# Mutating a minibinder against Chryseobacterium D-lactate dehydrogenase

The starting design was a 66-residue minibinder, two helices joined by a long loop, set against a D-lactate dehydrogenase sequence from Chryseobacterium.

Target: MKVIIYNINQEDKKLLALANRKKHKITIITSPLDETTVYFADSKDVVILTDHISPEIIELLSSLNIKYLLFDSDELSPAETSLIKNKGFTFIQIKNSDQKPKAFQIIDILDEWEKSDKDHSERK

Starting binder: MSLKEMLERLLEIYFKNNPEDEEYWKKSPAPPFTLSYDEPKWKSEEEKKIFDELMEEYEKRLEALQ

Predicted complex (target, then binder):
């Protein structure tokens, strides 16, 4: 899948390269997701976020036909969850783990979404 | 071997064989850039086999923690 990740830290970059092993097309941007950077997500399947997302940015992502959102944050509010769901995104929030690196959780989720897309495409 | 030790070995073997991926992760370039998504490279079949076996064991142990 085509993936863009915003505002990733250095340790996670290294682990993500290992976990991915050149499998998904991952684009990295060192800036946070905002009105000046949101259009780098154009033509992507997945946007990975480390920050809260504003209603304005959710609207802009919806206009770019992004299907999947992956959140690397402690918690989404019920208001954030409702807004994201109402726009038709498929989304998941990764959990902190002392033993499983976030990078491996990310790749597992990407693999599951890619498999799900293949199954739906074959069904139609 | 501990999970931490497995991870450290996997990182060592992978980036030794795919140094361009390490260079990208270290530099954090200002404009967006896309990682290579070609097949991983291996200096030998033996190094590939060692990596594949260790990665499989590491992932199995991670799954067992779920």
């Amino acid at each position: 899948m085509k993936v863009i990740i915003y505002n990733i830290n250095q340790e996670d970059k290294k682990l993500l390269a290992l976990a991915n092993r050149k499998k998904h097309k991952i684009t990295i941007i060192t800036s946070p997701l905002d009105e000046t950077t949101v259009y780098f997500a154009d033509s992507k399947d997945v946007v990975i976020l480390t920050d809260h997302i504003s209603p304005e940015i959710i609207e802009l992502l919806s206009s770019l036909n992004i299907k999947y959102l992956l959140f690397d944050s402690d918690e989404l509010s019920p208001a954030e969850t409702s807004l994201i769901k109402n726009k038709g995104f498929t989304f998941i929030q990764i959990k902190n783990s002392d033993q499983k690196p976030k990078a491996f959780q990310i790749i597992d989720i990407l693999d599951e979404w890619e498999k799900s897309d293949k199954d739906h495409s074959e069904r139609k | 071997m501990s999970l931490k030790e497995m991870l450290e070995r996997l990182l060592e073997i992978y980036f030794k064989n795919n140094p361009e991926d390490e260079e990208y992760w270290k530099k954090s370039p200002a404009p967006p850039f896309t990682l290579s998504y070609d097949e991983p490279k291996w200096k030998s079949e033996e190094e590939k086999k060692i990596f594949d076996e260790l990665m499989e064991e590491y992932e199995k142990r991670l799954e067992a923690l779920q």

The first helix lay along target Lys14, Leu15 and Leu18, and the second covered target Arg21 and Phe104. The loop paired its backbone with the target strand at Ile26 and Ile28. All structures and binding outcomes here were computed, not measured. Each variant was built on, and compared with, the reference, the best design up to that point.

## 1. p.Leu10Glu + p.Leu35Ala

This pair produced much looser predicted binding, with no reliable pose. Binder Leu10 had rested on target Leu18, and Leu35 on target Ile26 and Ile28. Adding charge at one greasy patch while trimming the other plausibly weakened both.

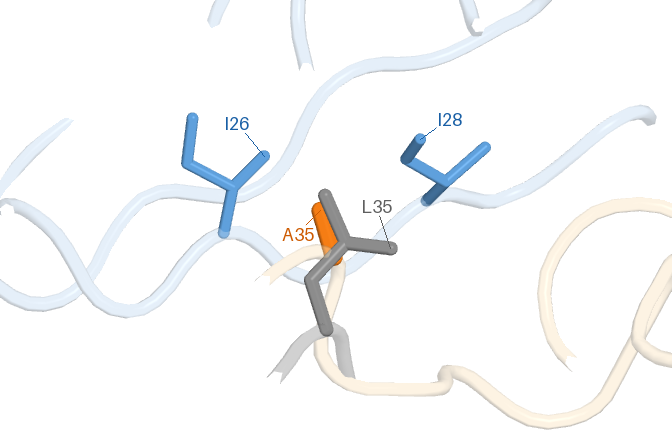
p.Leu35Ala beside target Ile26 and Ile28, with the old side chain gray, the new one orange and target residues blue. Only one of the repeated predictions is pictured each time, with dashes for its possible hydrogen bonds; only those that persist from model to model count as bonds in the text.

## 2. p.Phe15Leu + p.Tyr58Phe + p.Gln66His

These mutations probably impaired binding severely. Binder Phe58 still met target Phe104, and position 66 had little contact to lose. Leu15, however, gave up the phenylalanine's packing on target Lys14 and Ala17, making its shorter reach a suspect.

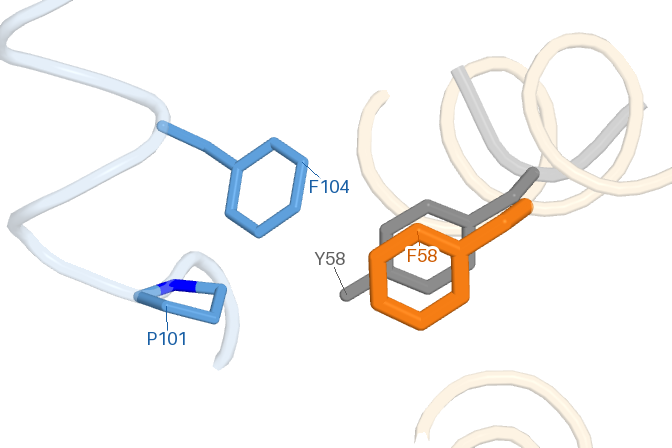
p.Tyr58Phe with target Pro101 and Phe104.

## 3. p.Leu10Lys + p.Asp38Asn + p.Phe51Lys

This variant was likely very detrimental to binding, and its placement was uncertain. Binder Asp38 had only grazed target Lys22, but Leu10 and Phe51 had both covered target Leu18. Lysines would suit neither that leucine nor the neighbouring target Arg21.

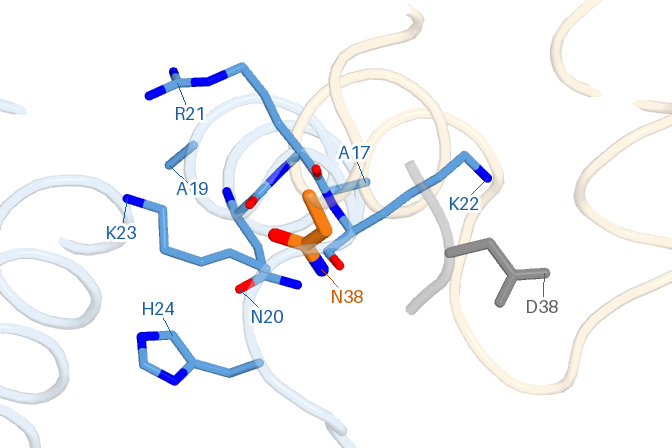
p.Asp38Asn, laid onto the reference pose, near target Arg21, Lys22 and Lys23.

## 4. p.Ser28Pro + p.Asp38Gly

Together these raised predicted affinity, and the variant became the reference. Binder Gly38 formed a backbone-to-backbone hydrogen bond with target Lys22, perhaps because glycine allows conformations that aspartate resists. Pro28, like the serine, made no lasting contact but may have stiffened the loop, so the credit could not be divided.

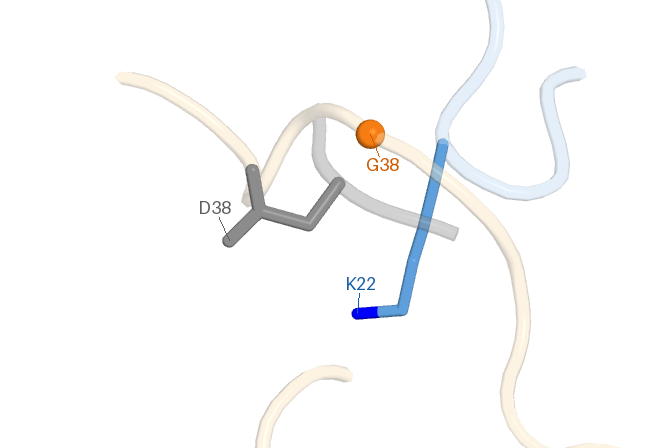
p.Asp38Gly with target Lys22.

## 5. p.Tyr14Asn + p.Tyr58Glu + p.Glu63Phe

Following these mutations, predicted binding was greatly reduced and no dependable pose emerged. Binder Tyr14 had packed against target Leu18 and Arg21, and Tyr58 against target Phe104, while Glu63 made no steady contact. Replacing both rings with smaller polar groups probably stripped hydrophobic cover from both helices.

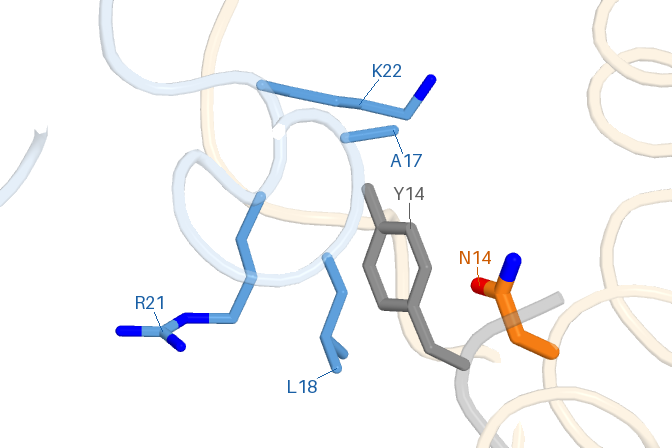
p.Tyr14Asn, laid onto the reference pose, near target Leu18 and Arg21.

## 6. p.Glu20Arg + p.Phe33Tyr + p.Tyr37Met

The model gave this trio far looser binding. Binder Arg20 forfeited the salt bridge to target Lys22, as expected for a charge reversal. Tyr33 kept its backbone bond to target Ile28 but lost the packing, and Met37 shifted from target Lys25 to Ala17. Any of these could have contributed.

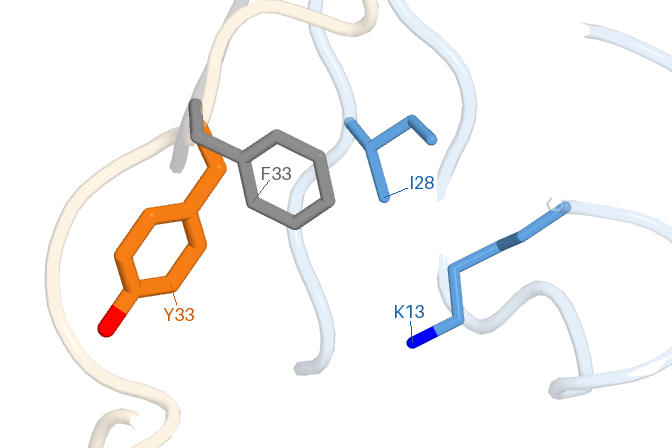
p.Phe33Tyr with target Lys13 and Ile28.

## 7. p.Leu35Tyr + p.Tyr58Trp

This pair probably made no real difference to binding, and the reference stayed. Binder Tyr35 preserved the leucine's contacts, reached target Ala17 and hydrogen-bonded to the backbone of target Lys13. Trp58 touched target Pro101 as well as Phe104. Both sites apparently had room for larger rings, though Met55 lost contact with target Arg21.

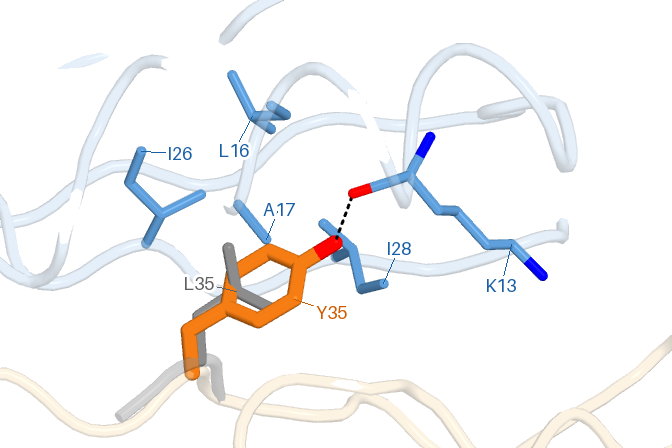
p.Leu35Tyr among target Lys13, Ala17, Ile26 and Ile28.

## 8. p.Trp25Glu + p.Thr34Glu + p.Glu59Leu

This combination was likely beneficial for binding and became the reference. Binder Glu25 gave up the tryptophan's packing on target Lys13 and Lys14, while Glu23 gained a salt bridge to the former and Glu22 settled against the latter. Glu34 kept a hydrogen bond to target Thr27, and Leu59 packed on target Phe104, which the glutamate had only brushed. Acids near lysines and leucine against an aromatic ring both made sense, but no mutation was isolated.

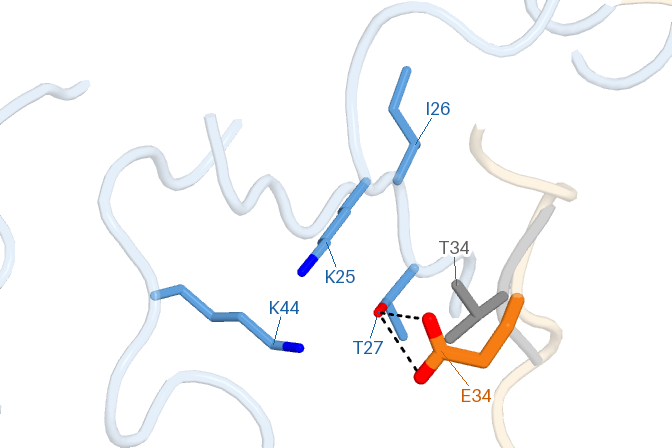
p.Thr34Glu near target Lys25, Thr27 and Lys44.

## 9. p.Leu11Met + p.Tyr24Leu + p.Lys43Asp

These mutations lowered predicted affinity. Binder Met11 retained the contacts with target Lys14, Leu15 and Leu18, and positions 24 and 43 hardly engaged the target. Glu34 lost its hydrogen bond to target Thr27, but the contacts offered no clear cause.

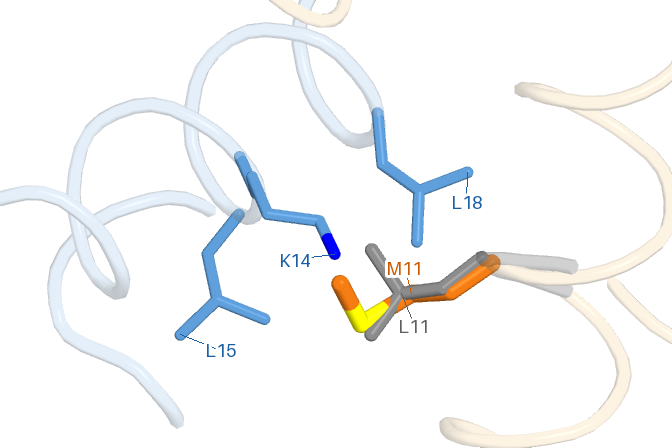
p.Leu11Met against target Lys14, Leu15 and Leu18.

## 10. p.Tyr24Leu + p.Pro32Ile

Following this pair, modelled binding fell sharply. Binder Ile32 packed on target Ile29 and Phe40 as proline had, and Leu24 now touched target Lys13. Yet Glu23 lost its bonds to target Gln10 and Lys13, and Phe33 its packing on target Ile28. Proline's ring may have been shaping the loop.

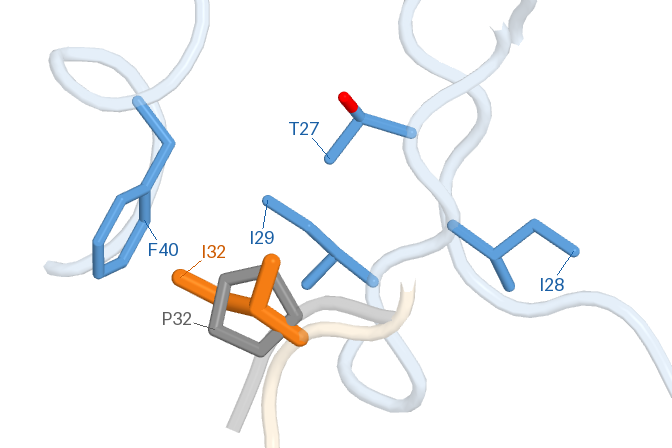
p.Pro32Ile with target Ile29 and Phe40.

## 11. p.Pro32Ile + p.Ser36Gly + p.Tyr37Glu

This variant was predicted to bind much more loosely. Binder Ile32 again kept proline's partners, but Gly36 only skimmed target Lys22, and Glu37 lost the tyrosine's contact with target Lys23. A second large loss with Ile32 strengthened the suspicion about removing proline.

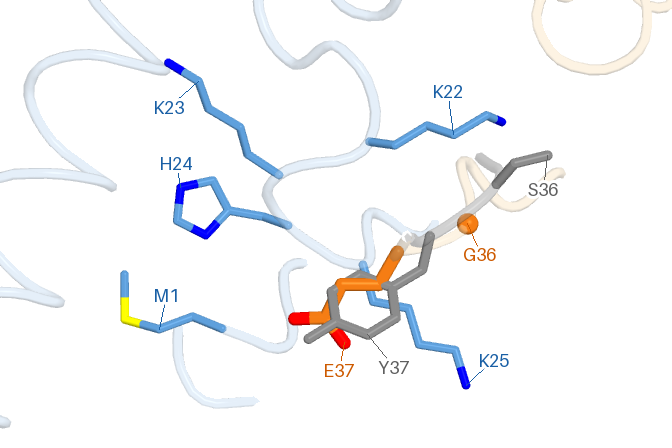
p.Tyr37Glu and p.Ser36Gly along target Lys22, Lys23, His24 and Lys25.

## 12. p.Asn18Val + p.Gln66Asn

These mutations probably impaired binding badly. Position 66 remained marginal, but binder Val18 lost the asparagine's contact with target Lys22, and Leu11, Tyr14 and Phe15 each shed a contact. Asparagine often finishes a helix, and a branched valine may have disturbed that turn.

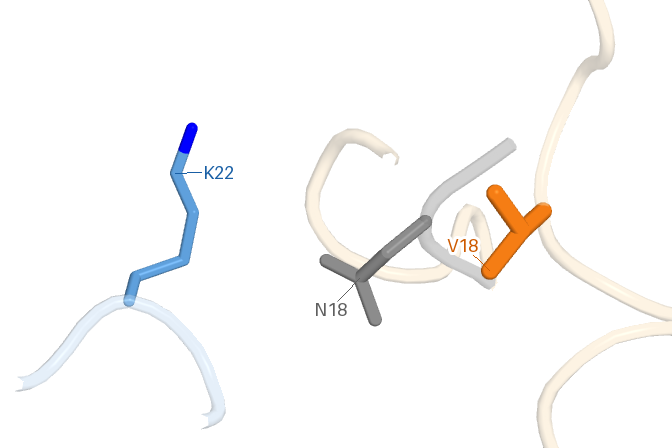
p.Asn18Val near target Lys22.

## 13. p.Leu11Tyr + p.Phe15Asp + p.Pro29Thr

This trio was likely highly detrimental to binding, leaving no trustworthy pose. Binder Leu11 and Phe15 had together covered target Lys14, Leu15, Ala17 and Leu18, whereas Pro29 was peripheral. Tyrosine may have crowded that surface, and aspartate could not replace a ring's packing.

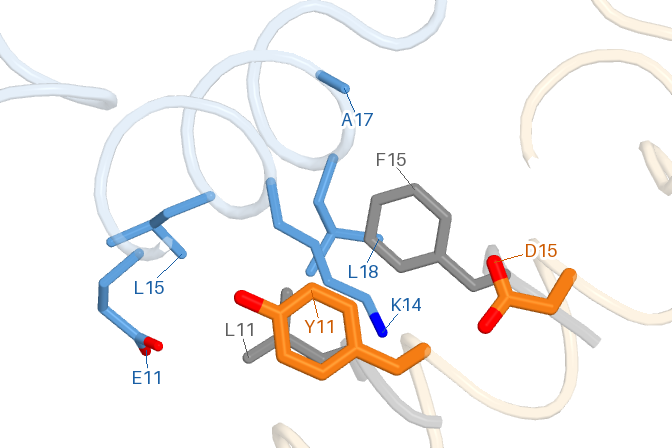
p.Leu11Tyr and p.Phe15Asp near target Lys14, Leu15, Ala17 and Leu18.

## 14. p.Tyr24Leu + p.Ser36Gly

This pair kept predicted affinity near baseline and was not carried forward. Binder position 24 stayed clear of the target, and Gly36 loosened the serine's contact with target Lys22. Their apparent tolerance pointed to the accompanying mutations in variants 9, 10 and 11, particularly p.Pro32Ile.

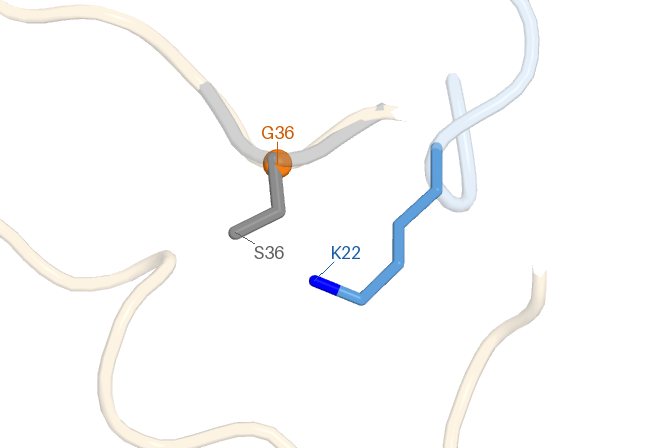
p.Ser36Gly near target Lys22.

## 15. p.Glu22Ala + p.Ser36Asp + p.Leu65Thr

Following these mutations, computed binding was reduced. Binder Asp36 gained a salt bridge to target Lys22, and Thr65 still touched target Gln99. Ala22, though, lost both packing and a salt bridge with target Lys14, which the new ion pair seemingly could not repay.

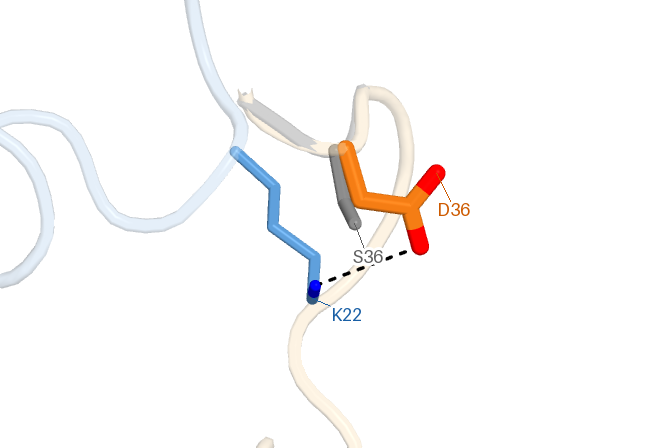
p.Ser36Asp with target Lys22.

## 16. p.Leu11Met + p.Asn18Val

This pair produced far looser predicted binding. Binder Met11 again held the leucine's contacts, while Val18 left target Lys22 and Glu20 lost its salt bridge to it. As in variant 12, Tyr14 slipped off target Arg21 and Phe15 off target Ala17, implicating the shared valine.

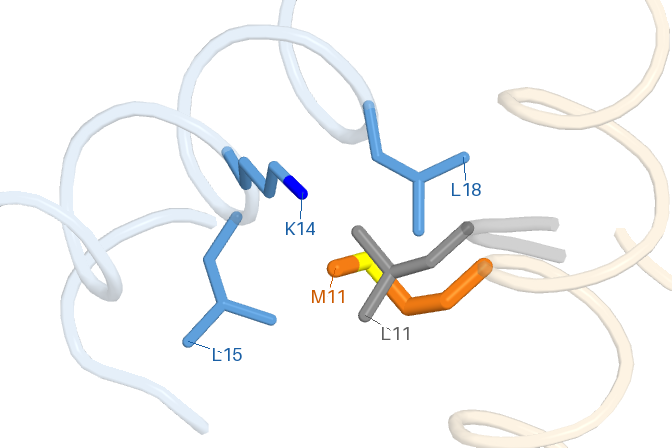
p.Leu11Met with target Lys14, Leu15 and Leu18.

## 17. p.Pro32Val + p.Leu59Glu

These mutations probably impaired binding. Binder Glu59 traded packing on target Phe104 for a salt bridge to target Arg21. Val32 kept proline's contacts, but Glu23 again let go of target Gln10 and Lys13, consistent with a loop that depended on proline.

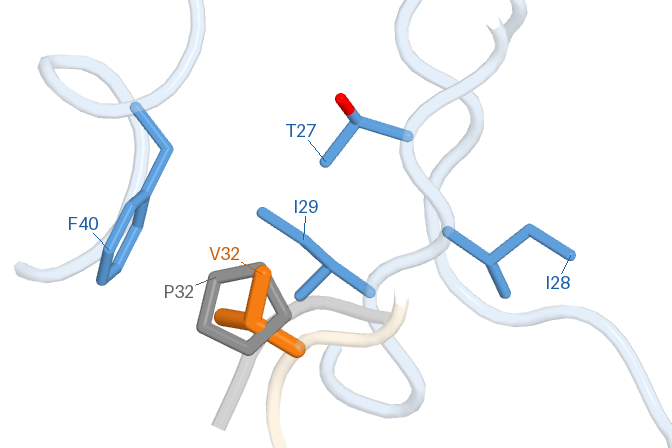
p.Pro32Val with target Ile29 and Phe40.

## 18. p.Pro29Leu + p.Leu35Arg + p.Leu62Phe

This variant was likely detrimental to binding. Binder Leu29 remained peripheral, and Phe62 added target Gln99 to its contacts. Arg35 bonded to the backbone of target Lys13 but lost packing on target Ile26, and its neighbours Phe33 and Glu34 lost contacts too. Charge may have suited this hydrophobic site less well than leucine or tyrosine.

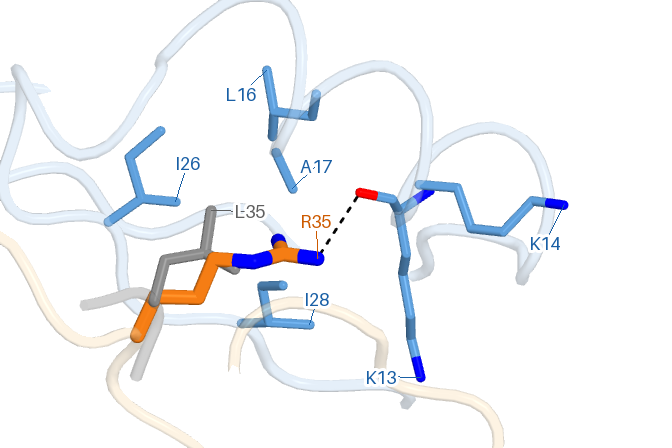
p.Leu35Arg among target Lys13, Ala17, Ile26 and Ile28.

## The best design and what the target wanted

Variant 8 was best overall, carrying p.Trp25Glu + p.Ser28Pro + p.Thr34Glu + p.Asp38Gly + p.Glu59Leu. It was predicted to bind far better than the starting design, with a confidently modelled interface.

Final binder: MSLKEMLERLLEIYFKNNPEDEEYEKKPPAPPFELSYGEPKWKSEEEKKIFDELMEEYLKRLEALQ

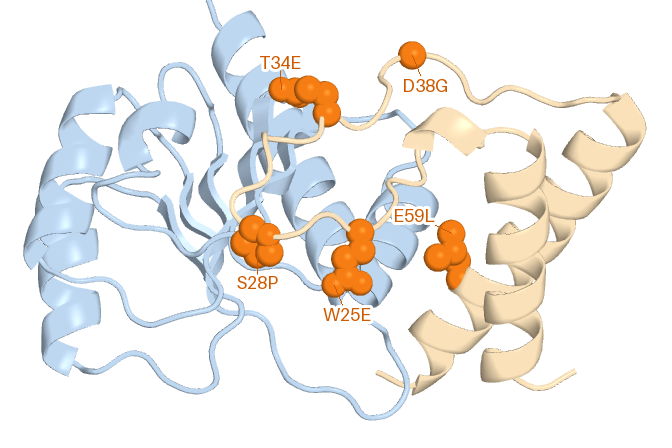
The final complex, with the target pale blue, the binder pale orange and side chains differing from the start as orange spheres.

The predictions favored hydrophobic cover of the target helix around Leu18, supplied by binder Leu10, Leu11, Tyr14, Phe15 and Phe51, and of target Phe104, by Met55, an aromatic at 58 and Leu59. Along the target strand, they favored backbone pairing through binder positions 33 and 35, with leucine or tyrosine at 35. Binder glutamates at 20, 22 and 23 complemented target Lys22, Lys14 and Lys13, while Asn18, Pro32 and Gly38 appeared to supply the loop's shape.

Since mutations always came in groups, these single-site preferences remained inferences. The predictions argued against putting charge on the hydrophobic patches, removing the acids facing target lysines, and placing branched side chains at binder positions 18 or 32, even where local packing survived.